Mutational analysis of a nanobody designed against a Ferrovibrio hemerythrin

The chosen site on hemerythrin from Ferrovibrio sp. poses a mixed chemical problem. A largely nonpolar helix and loop lie between a strand bearing acidic side chains and an arginine at the far end of the helix. A binder must cover the nonpolar surface while accommodating the polar groups at its edges.

Target sequence, possibly one domain of the protein: MNSMTMCRCATLETIDVRFLAQGIRNALILGNTVRLMPGQAFLFVSDRDPKPFFYQLKNGFPGIFRWDYLGQGPDIWQICITRIAT

Starting nanobody, 121 residues: QVQLQESGGGVVGPGGSLRLACAFSGRTSSVLAVAWFRQTPGEERDFVAAILRRTGITSYGDFVEGRFTITRDNAKNTVNLQMNFLKPEDTADYYCAAGARRGRHSTEDYWGQGTQVTVSS

In silico complex, binder last:
Amino acid sequence: MNSMTMCRCATLETIDVRFLAQGIRNALILGNTVRLMPGQAFLFVSDRDPKPFFYQLKNGFPGIFRWDYLGQGPDIWQICITRIAT
Amino acid sequence: QVQLQESGGGVVGPGGSLRLACAFSGRTSSVLAVAWFRQTPGEERDFVAAILRRTGITSYGDFVEGRFTITRDNAKNTVNLQMNFLKPEDTADYYCAAGARRGRHSTEDYWGQGTQVTVSS
């Protein structure tokens, strides 16, 4: 991972979703993702690997978002989602 | 603290419609998203729908298949679930829940008491 990803995520809005029911958690992550303007990003904190959501973004919005693991568990997962297209 | 109260449940025939309402109160400015879940006895809760309070962005559980619509009225602090083409499989207790910001980054969910929907043949 390159240093540009770390700099961006350090200045971002963060939402900790560890204590939310799964459907609410998914809605918040998706909603914060789709409202990103080009160049914007946000960070979320989860208690599990949100890999199914990664595939949802890759399949539904190919080439639009970048996904970066900044923390990889086992108990605390930190993911930065960046809108990189246009 | 956020309090939620559901209403609009009832008994309806197959193919019928119901409109559920969720009113939330308390620290309403902290509410980020409102969702509907449903549960039948002996089963786990199923996600039905959610709406983000600020943007109105929606998401739905796969079983909804376009039959339900979640909407919001931020001025009244309410969220509604319009349920059309109801099937016996939709029979359940329906719960409103809110995901709310607790601190700068942290969140917590709050739940209503539920409202029964019964679809009988």
């Amino acid at each position: 991972m390159n240093s540009m990803t770390m700099c961006r995520c350090a200045t971002l809005e963060t939402i900790d979703v560890r204590f939310l029911a799964q459907g609410i958690r998914n809605a918040l992550i998706l909603g914060n993702t789709v409202r990103l303007m080009p160049g914007q990003a946000f960070l979320f904190v989860s208690d599990r690997d949100p890999k199914p959501f990664f595939y949802q973004l890759k399949n539904g919005f190919p080439g639009i978002f970048r996904w970066d693991y900044l923390g990889q568990g086992p108990d605390i997962w930190q993911i930065c989602i960046t809108r990189i297209a246009t | 603290q956020v309090q939620l109260q559901e209403s609009g449940g009832g008994v309806v025939g197959p193919g019928g419609s119901l409109r559920l309402a969720c009113a939330f109160s308390g620290r309403t400015s902290s509410v980020l998203a409102v969702a509907w879940f449903r549960q039948t006895p002996g089963e786990e809760r199923d996600f039905v729908a959610a709406i983000l309070r600020r943007t109105g962005i929606t998401s739905y559980g796969d079983f909804v298949e376009g039959r339900f619509t979640i909407t919001r009225d931020n001025a009244k602090n309410t969220v509604n679930l319009q349920m059309n083409f109801l099937k016996p499989e939709d029979t359940a207790d329906y719960y409103c829940a809110a995901g709310a910001r607790r601190g700068r980054h942290s969140t917590e969910d709050y739940w209503g008491q539920g409202t029964q929907v019964t679809v009988s043949s």

Numbering runs sequentially along each chain and follows no antibody scheme. All structures and outcomes here come from prediction, and none has been measured in a laboratory.

Initially, binder L32 and A33 in CDR1 meet target L28, binder A35 meets target I24, and binder L52 in CDR2 covers target A27 and G31. The binder's framework residues F37, F47 and W111 lie against the target between A21 and I24, while CDR3 runs along target T14, D16, L20 and A21. Each mutant is made from the incumbent, the best design so far, and replaces it only if the calculation prefers the mutant.

Mutant 1. H to R at position 105, T to F at 107 and E to A at 108, all in CDR3, are expected to reduce affinity sharply. Originally, binder H105 rests on target T14 and forms a backbone hydrogen bond with target D16. Binder T107 bonds to the D16 backbone and contacts target L20, which binder E108 only grazes. The mutant cannot be placed reliably on the target. Phenylalanine may be too bulky at 107, but its effect is not isolated.

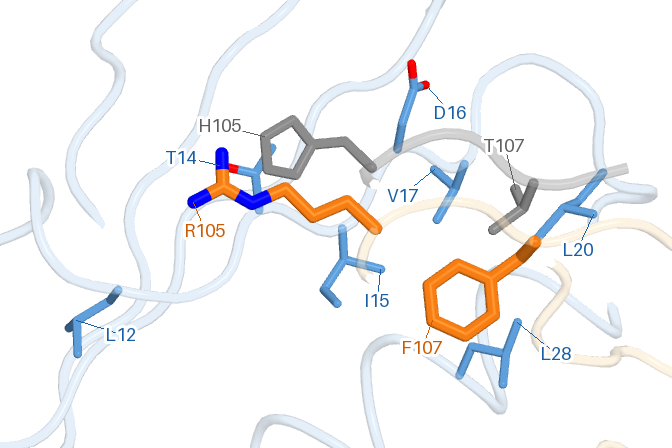
T to F at 107 and H to R at 105 near target T14, D16 and L20, with old side chains gray, new ones orange and target residues blue. These views use one predicted model apiece and draw its polar contacts as dashes; only those that persist from model to model count as bonds in the text.

Mutant 2. With H to Y at position 105 and T to A at 107, the modelled interface improves. Binder Y105 keeps the contact with target T14 and the backbone bond to target D16. Binder A107 lies against target I15 and L20 and bonds to D16 backbone to backbone, while binder R101 gains a hydrogen bond to the T14 backbone. CDR3 may now sit more snugly along the strand, though neither mutation can be credited alone. This mutant becomes the incumbent.

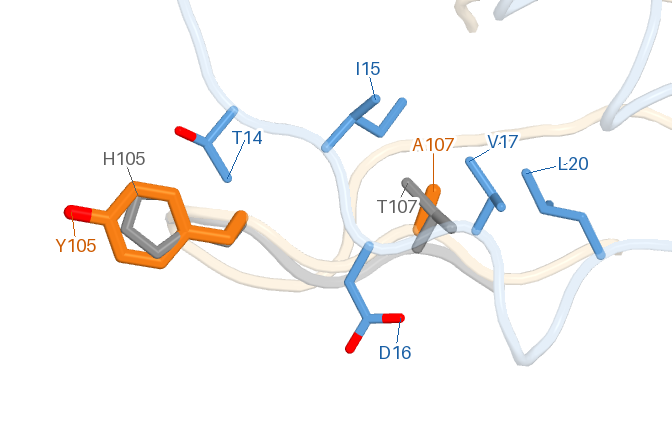
T to A at 107 and H to Y at 105 beside target T14, I15, D16 and L20.

Mutant 3. Combining L to I at position 32, G to A at 99 and S to D at 106 is strongly disfavored by the calculation. In the incumbent, binder L32 contacts target L28. In CDR3, G99 only brushes target L20 and I24, and S106 just reaches target D16. No dependable complex emerges, so the responsible mutation is unknown.

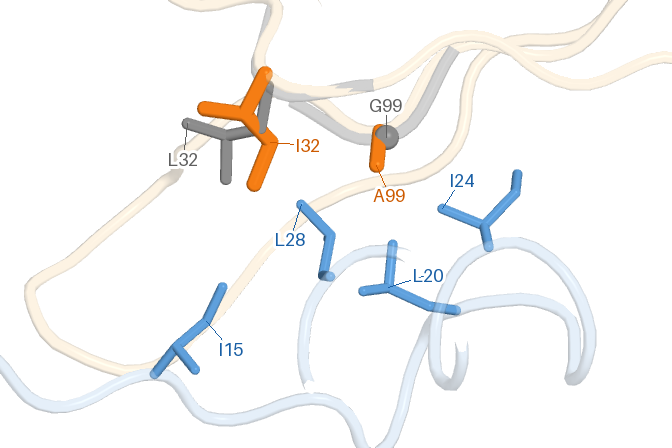
L to I at 32 and G to A at 99, overlaid on the incumbent's pose near target L20, I24 and L28.

Mutant 4. For R to W at position 53, in CDR2, the predicted effect is positive. Neither side chain makes a persistent target contact, but the neighboring binder R54 no longer sits close to target R35. Relief of repulsion between these positive charges is a plausible, indirect explanation. W53 is carried forward.

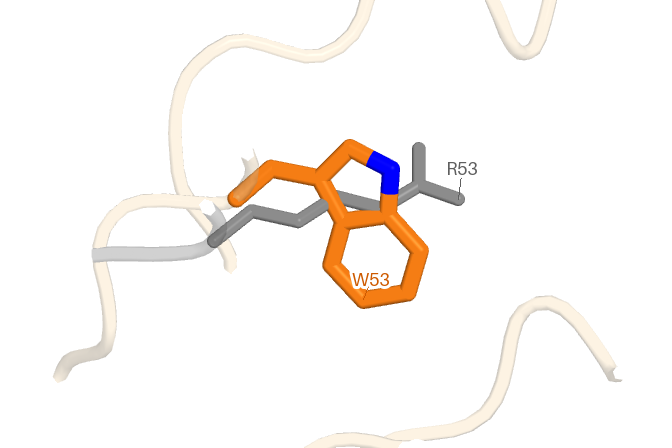
R to W at 53, with no target residue near enough to be drawn.

Mutant 5. The combination of L to N at position 52, S to M at 59 and G to F at 99 is predicted to bind far more weakly. In the incumbent, binder L52 covers target A27, L28 and G31, and binder S59 lies at the edge of A27. The mutant's placement is uncertain. A polar amide seems ill suited to that nonpolar patch, although the other mutations could equally be responsible.

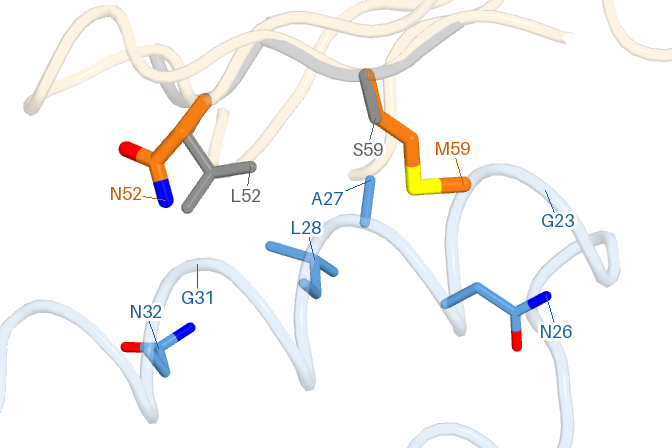
L to N at 52 and S to M at 59, superimposed on the incumbent's pose by target A27, L28 and G31.

Mutant 6. On changing Y to G at position 105, the modelled interface deteriorates greatly. The backbone bond to target D16 survives, but the ring's contact with target T14 is lost, as is the bond from binder R101 to the T14 backbone. The side chain apparently matters, both by covering T14 and perhaps by steadying CDR3, which glycine would make more flexible.

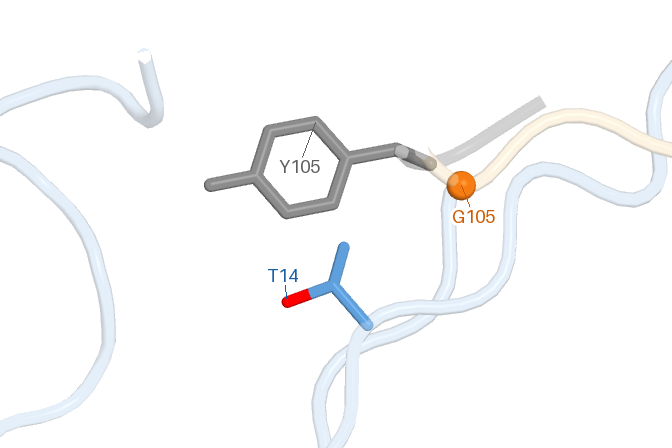
Y to G at 105 next to target T14.

Mutant 7. A to V at position 97, S to H at 106 and D to W at 109 have a strongly negative predicted effect. Binder A97 and S106 are only marginal contacts, of target I24 and D16 respectively, whereas binder D109 lies against target L20 and bonds to the backbone of target A21. The model finds no convincing binding mode. Each mutation adds bulk to CDR3, so crowding is possible.

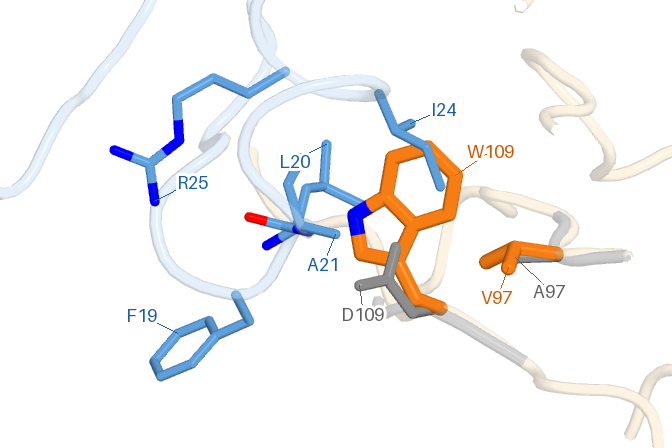
D to W at 109 and A to V at 97, laid onto the incumbent's pose near target L20, A21 and I24.

Mutant 8. The calculation heavily disfavors A to T at position 33 together with G to R at 99 and S to W at 106. Binder A33 normally contacts target L28, and the mutant has no trustworthy pose. Arginine at 99 would bring bulk and charge toward the nonpolar target L20 and I24, one of several possible causes.

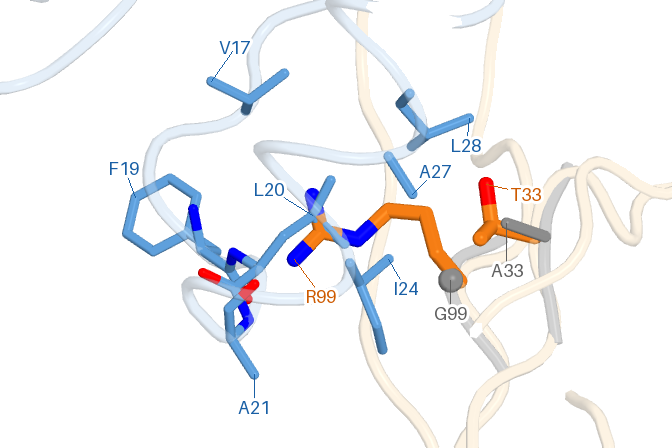
G to R at 99 and A to T at 33, overlaid on the incumbent's pose by target L20, I24 and L28.

Mutant 9. S to D at position 106, alone, is expected to reduce affinity. Where serine scarcely reaches target D16, aspartate presses against it. The added contact brings like charges together, which probably explains the loss. The decline is milder than in mutant 3, suggesting that the other mutations there also contribute.

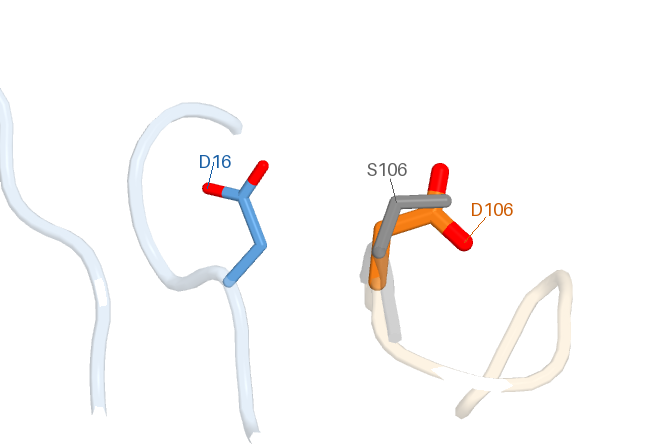
S to D at 106 beside target D16.

Mutant 10. G to L at position 99, alone, is predicted to make binding much weaker. Glycine's light contact with target L20 and I24 might suggest a cavity to fill, yet leucine leaves the complex without a credible structure. There may be no room for a side chain, or CDR3 may need a backbone shape that glycine permits. Either reading fits the earlier mutants carrying A, F or R here.

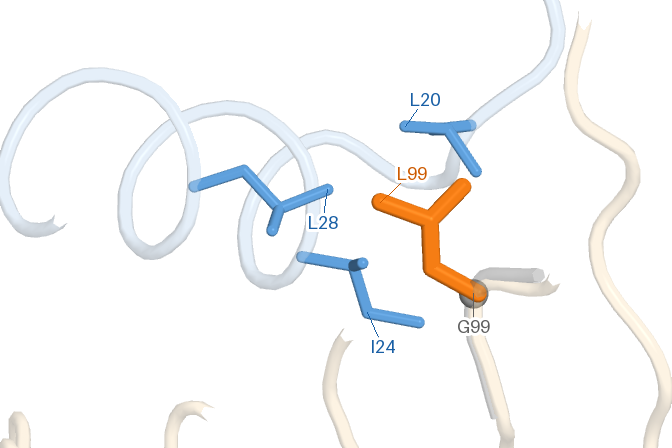
G to L at 99, superimposed on the incumbent's pose near target L20, I24 and L28.

Mutant 11. Y to F at position 105 leaves predicted affinity essentially unchanged. Binder F105 retains the contact with target T14 and the backbone bond to target D16. Taken with mutant 6, this suggests that the ring matters and the hydroxyl is dispensable. The incumbent keeps Y105.

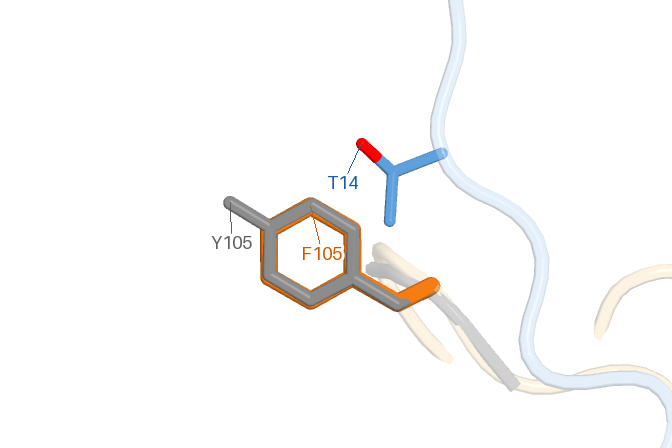
Y to F at 105 next to target T14.

Mutant 12. With G to T at position 99, Y to F at 105 and D to T at 109, the modelled interface deteriorates severely. No reliable arrangement remains. Since F105 is tolerated alone, suspicion falls on the threonines, which replace the glycine near target I24 and the aspartate that bonds to target A21.

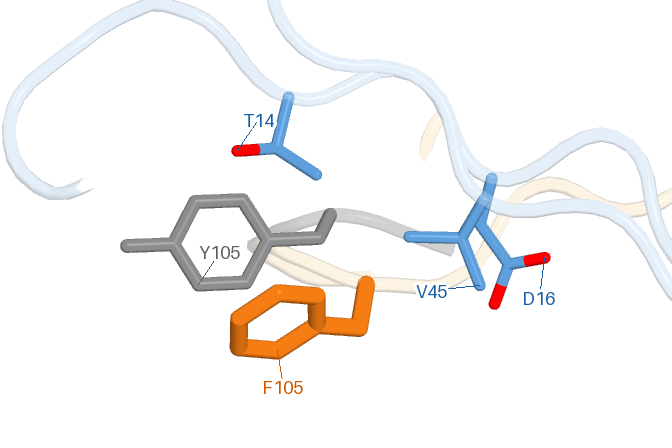
Y to F at 105 with target T14, D16 and V45.

Mutant 13. G to N at position 99, S to G at 106 and D to N at 109 are together expected to lower affinity substantially. The position of the nanobody becomes uncertain. Asparagine at 109 could in principle still bond to the backbone of target A21, so loss of G99 is a reasonable but unproven cause.

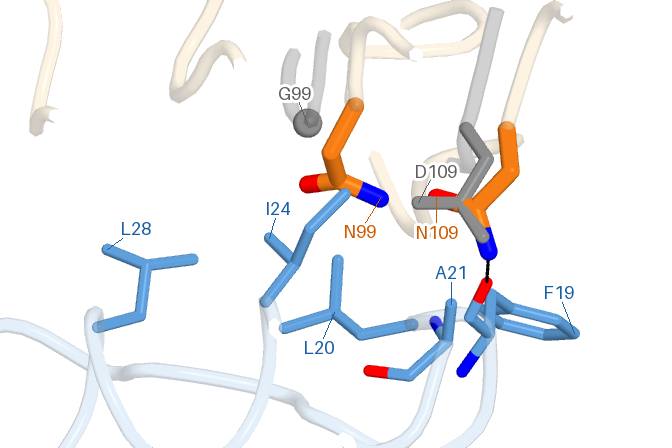
D to N at 109 and G to N at 99 near target L20, A21 and I24.

Mutant 14. The predicted effect of A to F at position 107 with D to V at 109 is markedly negative. Both binder positions contact target L20 in the incumbent, and the mutant does not dock convincingly. As in mutant 1, a phenylalanine at 107 may crowd the target strand, but valine may also contribute.

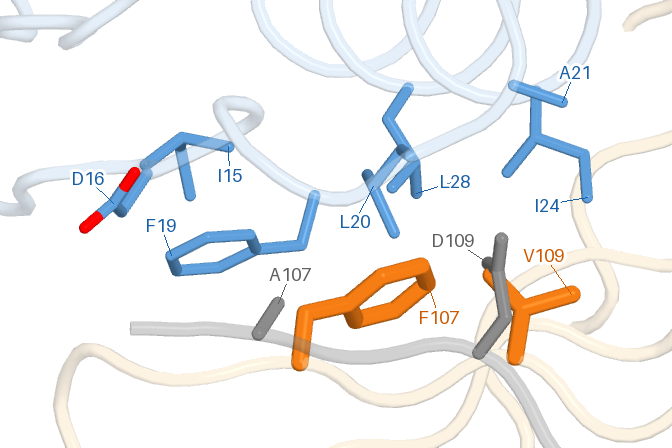
A to F at 107 and D to V at 109 around target I15, D16, L20 and A21.

Mutant 15. L to D at position 52 with G to I at 99 is strongly disfavored by the calculation. No well-defined complex results. Aspartate would put a charge against target A27, L28 and G31, but the accompanying loss of G99 prevents a separate judgment of position 52.

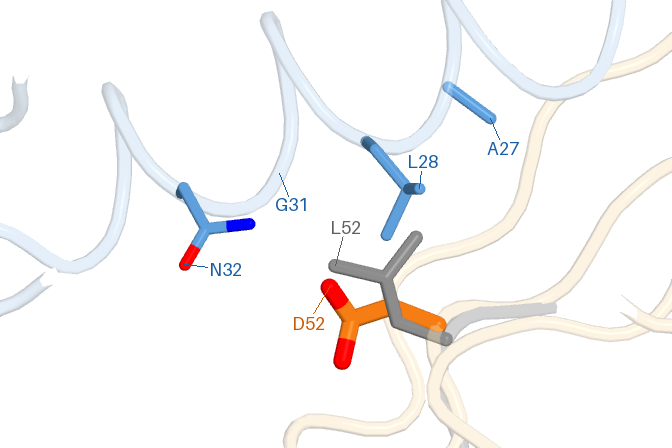
L to D at 52, laid onto the incumbent's pose by target A27, L28 and G31.

Mutant 16. T to Y at position 55, S to L at 59 and D to M at 109 give a nanobody predicted to bind more tightly. In CDR2, Y55 lies against and hydrogen-bonds to target R35, which threonine hardly reaches, and L59 extends a marginal contact to cover target N26 and A27. Binder M109 gives up the hydrogen bond to target A21 but spans target L20, A21 and I24, while binder W111 loses its A21 contact. Broader coverage of the helix plausibly outweighs these losses, though the contributions cannot be separated. All three mutations enter the incumbent.

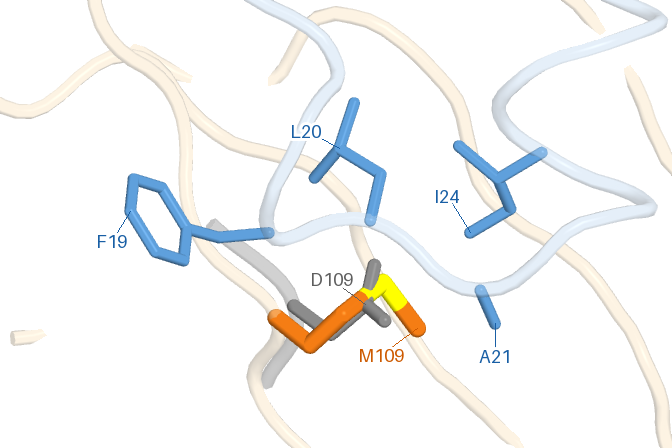
D to M at 109 beside target F19, L20, A21 and I24.

Mutant 17. M to I at position 109 is expected to reduce affinity drastically. Methionine's fit against target L20, A21 and I24 gives way to an unresolved binding mode. Both residues are nonpolar and similar in size, so shape is the likely difference: isoleucine branches next to the backbone, as do the threonine and valine of mutants 12 and 14.

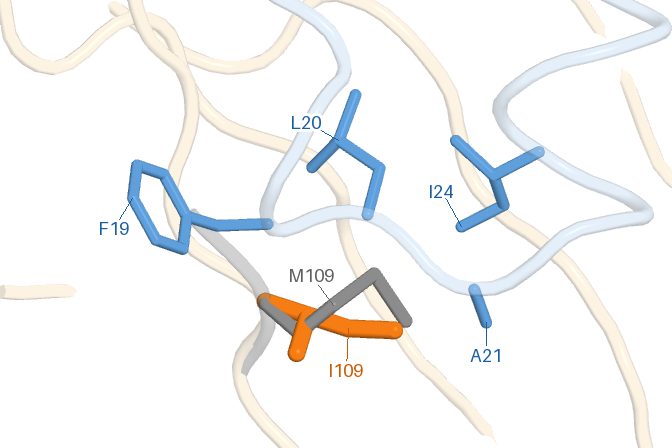
M to I at 109, overlaid on the incumbent's pose near target L20, A21 and I24.

The best design is mutant 16, carrying W53, Y55, L59, Y105, A107 and M109. It is strongly favored over the starting nanobody, and its interface is predicted with confidence.

Final sequence: QVQLQESGGGVVGPGGSLRLACAFSGRTSSVLAVAWFRQTPGEERDFVAAILWRYGITLYGDFVEGRFTITRDNAKNTVNLQMNFLKPEDTADYYCAAGARRGRYSAEMYWGQGTQVTVSS

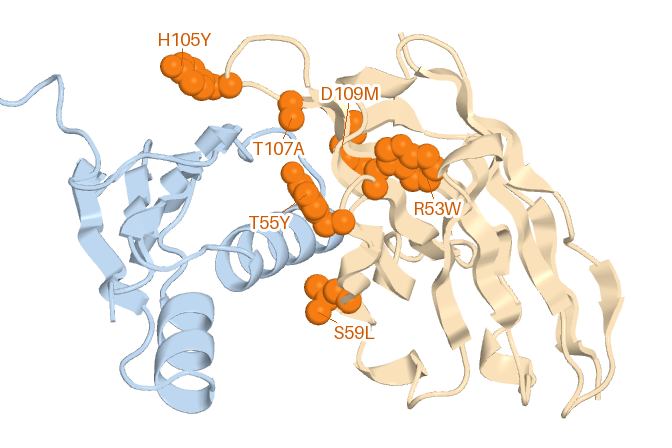
The final complex, with the target pale blue, the binder pale orange and side chains that differ from the start as orange spheres.

The predictions favor nonpolar coverage of the target from L20 to V34, supplied by binder L32, A33, A35, F37, F47, L52, I57, L59 and M109. Along the target strand, they favor an aromatic ring at binder position 105 over T14 and backbone bonding to D16. Binder A107 adds a small side chain beside target L20, and binder R101 bonds to the T14 backbone and forms a salt bridge with target E13. At the other end, binder Y55 suits target R35. The support for Y55, L59, A107 and the introduction of M109 comes from combined mutations.

The calculations argue against replacing binder G99, removing the side chain at 105, using isoleucine in place of the flexible methionine at 109, and placing like charges near target D16 or, less directly, R35. Bulk at binder position 107 and polar residues at 52 are also suspect, although neither is tested alone.